# Antibody variants against a DUF192 domain-containing protein

Target, a DUF192 domain-containing protein from Negativicutes: MRKIYLSLQDSAADNLLEISVADTFLSRLKGLLGTAELAENQGLLLCNCNSVHMIGMRYALDIVYLDKNGVILKIIENLKPWQTSYCWSAKDTLEVKSGTIQRLHWKVGDQLRQNK

Starting antibody Fv (each chain numbered sequentially; H: marks heavy-chain residues, L: light-chain residues, and target residues have no prefix): VH: EVQLVESGGGLVQPGGSLRLSCAASGFTFSKYLMNWVRQAPGKGLEWVGEIETVENKYTTHYAESVKGRFTISRDDSKNSLYLQMNSLKTEDTAVYYCARLSDYYNTSNEDYVGEAPWGQGTTVTVSS VL: DIVMTQTPLSLSVTPGQPASISCKSSQSHQHPRSAIVVNWVLQKPGQSPQRLIYENSNRASGVPDRFSGSGSGTDFTLKISRVEAEDVGVYYCMQMVNGITFGQGTKLEIK

All structures and binding outcomes here are computed predictions, not measurements.

## H:N56→G

Q: Might the H:N56→G mutant bind more poorly than the starting design, our first template?

A: Yes, far poorer binding is expected. In CDR-H2, H:N56 rests against K74 and I75 and hydrogen-bonds to the I75 backbone. Glycine has no side chain to do either, a plausible cause, although the mutant cannot be placed reliably on the target.

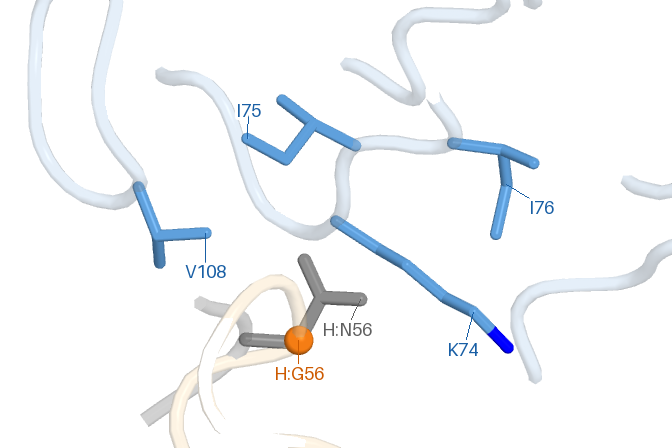
H:N56→G overlaid on the template's pose, with the old side chain gray, the new residue orange and target K74, I75, I76 and V108 blue. Here and below, any dashes link polar atoms that lie close in one sampled model; the text follows the consensus of the predictions, so the two can differ.

## L:V97→Q

Q: Is L:V97→Q a gain-of-affinity edit?

A: Yes, predicted affinity improves, and this mutant becomes the template. The CDR-L3 valine only grazes S51, T84 and Y86, whereas glutamine settles against S51 and T84. A longer, polar side chain seems to suit these hydroxyl-bearing residues. Elsewhere, CDR-L2 gains contact with I55 and W82, while CDR-H3 loses hydrogen bonds to K74 and K80.

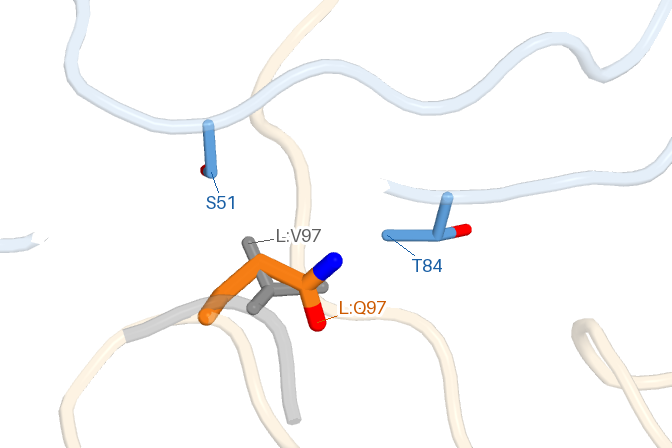
L:V97→Q beside target S51 and T84.

## H:E55→K and H:N106→T

Q: Should H:E55→K with H:N106→T be considered a downgrade from the template?

A: No, a predicted upgrade, and both edits are carried forward. In CDR-H2, H:E55 lies against I75, while the lysine forms a salt bridge with E77. In CDR-H3, H:N106 has no stable contact in the template, and threonine merely brushes K80 and Q83. Neighboring H:Y105 gains contact with I76. The new charge pair is an appealing explanation, but neither edit is tested alone.

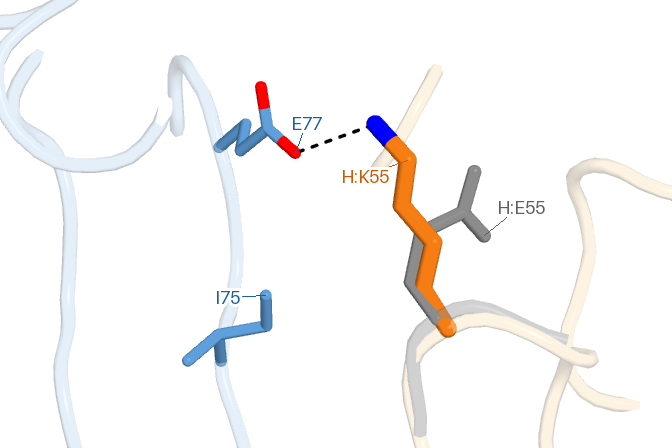
H:E55→K beside target I75 and E77.

## L:G99→N

Q: True or false: L:G99→N strengthens binding.

A: False; modelled binding gets weaker, so the template stands. The CDR-L3 glycine hardly reaches W88. Asparagine leans on that ring, while L:Q97 trades its packing against S51 for a hydrogen bond. The added side chain may unsettle the loop.

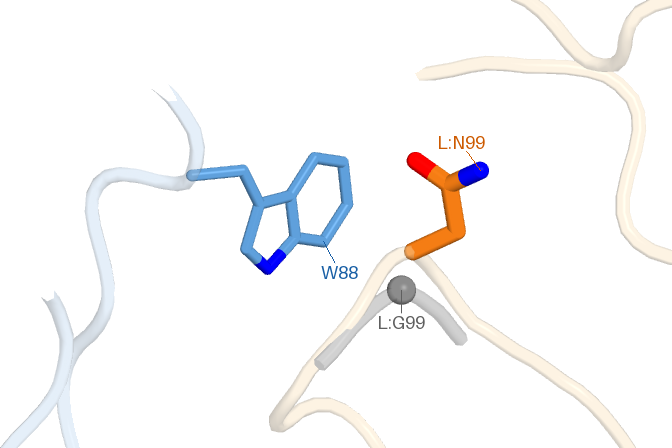
L:G99→N beside target W88.

## H:E52→H and H:Y105→K

Q: Might the mutant combining H:E52→H and H:Y105→K bind more poorly?

A: Yes, much poorer binding is expected, and neither edit is kept. In the template, H:E52 in CDR-H2 forms a salt bridge with K74, and H:Y105 in CDR-H3 touches I76. No trustworthy bound structure emerges for the mutant. Histidine would forfeit the charge pair and lysine would put a charge beside hydrophobic I76, but their effects cannot be separated.

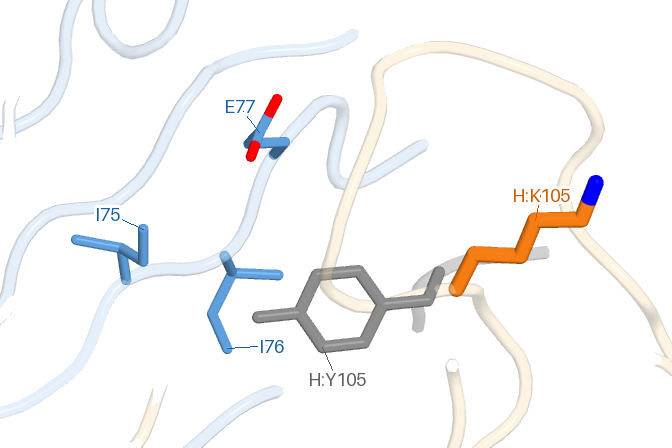
H:Y105→K overlaid on the template's pose, near target I75, I76 and E77.

## H:Y105→I

Q: Does H:Y105→I bring a gain in affinity?

A: No, predicted affinity is about the same, and tyrosine stays. Isoleucine only skims I76 and E77, so the ring's contact with I76 appears dispensable. This casts suspicion on H:E52→H in the previous mutant, although lysine at H:105 could be harmful where isoleucine is not.

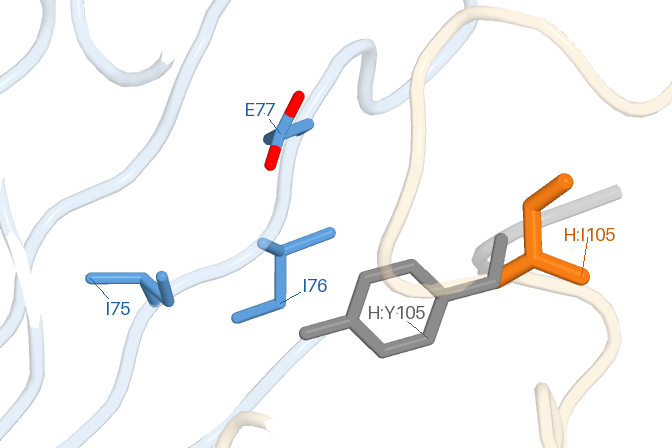
H:Y105→I near target I75, I76 and E77.

## L:N58→V

Q: We would like to know whether L:N58→V is a downgrade from the template.

A: No, it is a computed upgrade and becomes the new template. Both side chains at this CDR-L2 position lie against W82, and nonpolar valine is probably a better partner for the indole ring. Elsewhere, L:Q97 gains a hydrogen bond to S51, and L:V37 loses contact with I55.

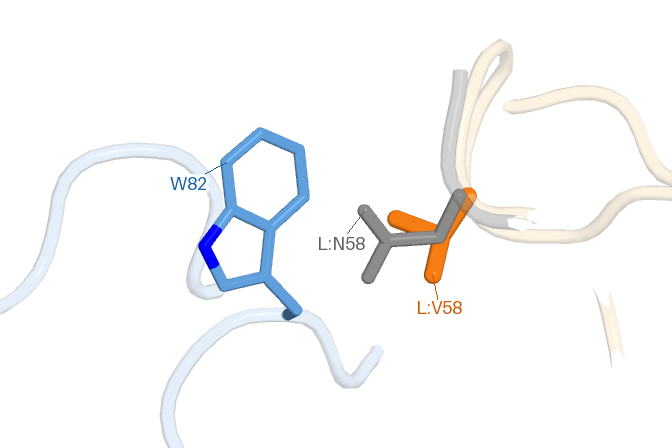
L:N58→V beside target W82.

## L:E55→K

Q: True or false: L:E55→K tightens binding.

A: False; predicted binding is far weaker, and glutamate stays. In CDR-L2, L:E55 fits against I55, W82 and Q83 and hydrogen-bonds to both the backbone and side chain of T84. Lysine engages only W82, including a hydrogen bond to its backbone. It cannot accept hydrogen bonds as a carboxylate does, which may explain the loss of T84. L:V58 also loses W82, and L:Q97 loses T84.

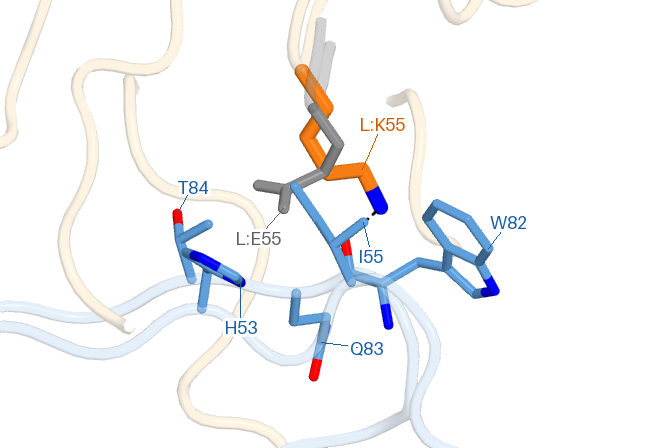
L:E55→K among target H53, I55, W82, Q83 and T84.

## L:V37→L

Q: Might L:V37→L be expected to weaken binding?

A: Yes, a large loss is expected, so valine stays. This CDR-L1 valine sits against H53, whereas leucine meets Y86 instead. H:E50 loses its packing with Y86, L:P32 its backbone hydrogen bond to H53, and L:R33 its contact with V52. The larger side chain seems to disrupt a closely fitted region.

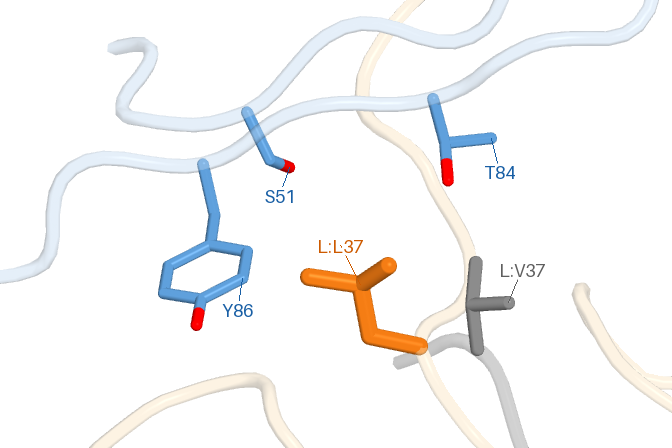
L:V37→L near target S51, T84 and Y86, with the template overlaid on the mutant's pose.

## L:S57→R and L:I100→V

Q: Are L:S57→R and L:I100→V a gain-of-affinity pair?

A: No, they reduce predicted affinity and are dropped. In CDR-L2, arginine lies against W82, which serine scarcely reaches. In CDR-L3, valine keeps isoleucine's contact with W88. These contacts do not explain the decline or show which edit causes it.

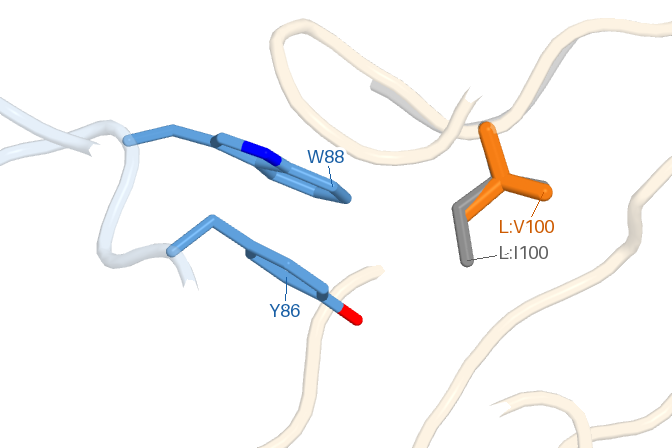
L:I100→V beside target Y86 and W88.

## L:G99→Y

Q: Should L:G99→Y count as a downgrade?

A: Yes, a predicted downgrade, and glycine stays. Tyrosine turns a glancing contact with W88 into a fuller one, but L:Q97 no longer nestles against S51 and T84. As with asparagine, contact gained at W88 seems to cost fit elsewhere in CDR-L3.

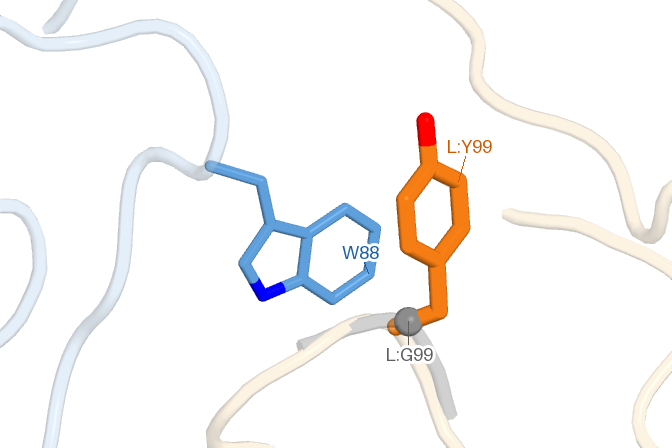
L:G99→Y beside target W88.

## L:N56→M

Q: True or false: L:N56→M strengthens binding.

A: False; computed binding weakens, and the template is unchanged. Both residues at this CDR-L2 position only graze I55, and L:V37 regains contact with I55. The contacts leave this result unexplained.

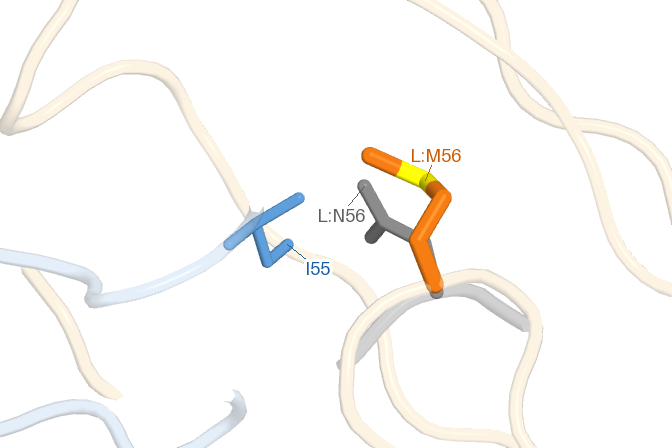
L:N56→M near target I55.

## H:N56→I and H:Y104→M

Q: Might H:N56→I with H:Y104→M give poorer binding?

A: Yes, far poorer binding is expected, and both are set aside. Isoleucine touches K74 and I75 but lacks asparagine's hydrogen bond to the I75 backbone. In CDR-H3, H:Y104 spreads across I76, L79, Q83, T84 and S85, while methionine reaches only S85 and Y86. Either loss could matter. L:R33 also loses V52, and L:Q97 loses T84.

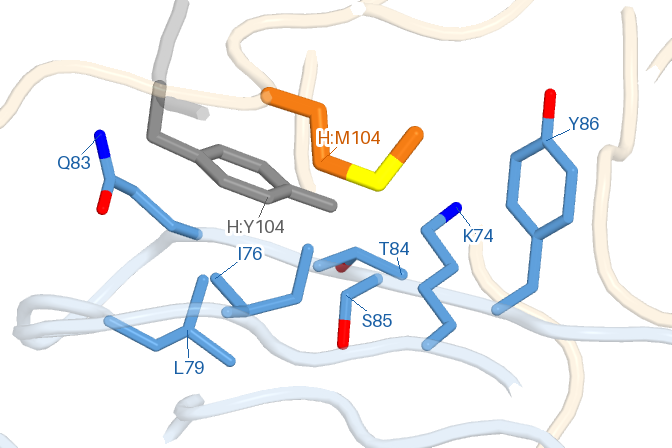
H:Y104→M among target K74, I76, L79, Q83, T84, S85 and Y86.

## H:N56→I and L:E55→M

Q: Does pairing H:N56→I with L:E55→M raise affinity?

A: No, it lowers predicted affinity, so the template holds. Isoleucine contacts K74 and V108 without the bond to I75. Methionine keeps glutamate's neighbors I55, W82 and Q83, and touches T84 without hydrogen-bonding to it. Nonpolar contact seems an inadequate substitute at one or both sites.

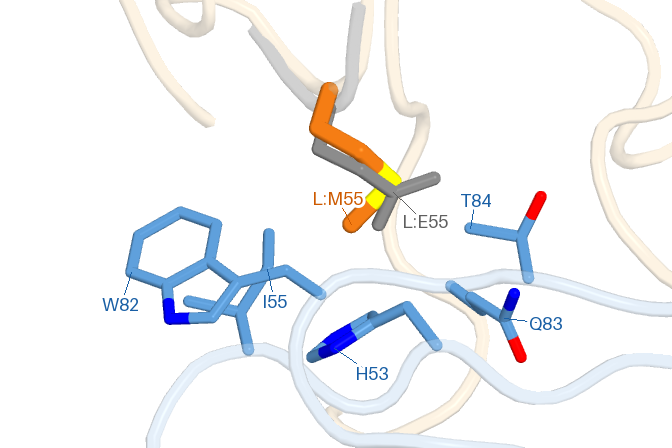
L:E55→M among target H53, I55, W82, Q83 and T84.

## L:A35→S

Q: We would like to know whether L:A35→S is a step down from the template.

A: No, it is predicted to be essentially a lateral move, and alanine stays. This CDR-L1 alanine just brushes H53, while serine hydrogen-bonds to it. The bond may only repay the cost of taking the hydroxyl out of water.

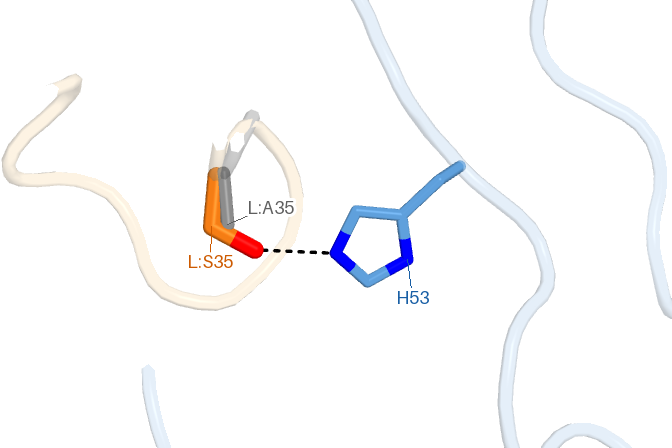
L:A35→S beside target H53.

## L:V97→Q, H:E55→K, H:N106→T and L:N58→V together

The best design overall carries these four edits. It is predicted to bind far better than the start, with a confidently modelled interface.

Its sequence: VH: EVQLVESGGGLVQPGGSLRLSCAASGFTFSKYLMNWVRQAPGKGLEWVGEIETVKNKYTTHYAESVKGRFTISRDDSKNSLYLQMNSLKTEDTAVYYCARLSDYYTTSNEDYVGEAPWGQGTTVTVSS VL: DIVMTQTPLSLSVTPGQPASISCKSSQSHQHPRSAIVVNWVLQKPGQSPQRLIYENSVRASGVPDRFSGSGSGTDFTLKISRVEAEDVGVYYCMQMQNGITFGQGTKLEIK

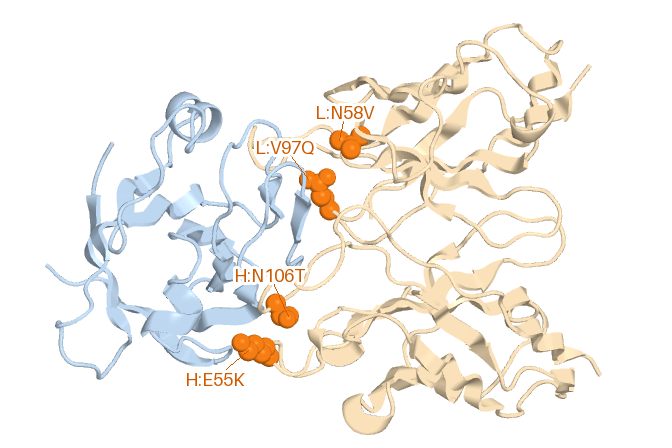
The whole final complex, with the target pale blue, the binder pale orange and side chains that differ from the start as orange spheres.

## What this target wants from a binder

On the heavy chain, the predictions favor complementary charges, with acidic H:E52 facing K74 and basic H:K55 facing E77. They also favor a broad aromatic at H:104, though all three preferences rest on paired edits. H:56 does best as asparagine, which bonds to the I75 backbone.

On the light chain, they favor glutamate at L:55 to bond with T84, a compact hydrophobe at L:58 against W82, and glutamine at L:97 reaching S51 and T84. Unedited positions also carry the modelled interface: L:H31 and L:P32 meet R28, L:R33 bonds to the H53 backbone and pairs with E95, and H:W47, H:E50 and H:H61 surround W88.

The predictions argue against reversing the charge at L:55, enlarging L:V37 or L:G99, and putting methionine at L:56. An extra contact alone does not ensure better predicted binding, especially when neighboring residues lose theirs.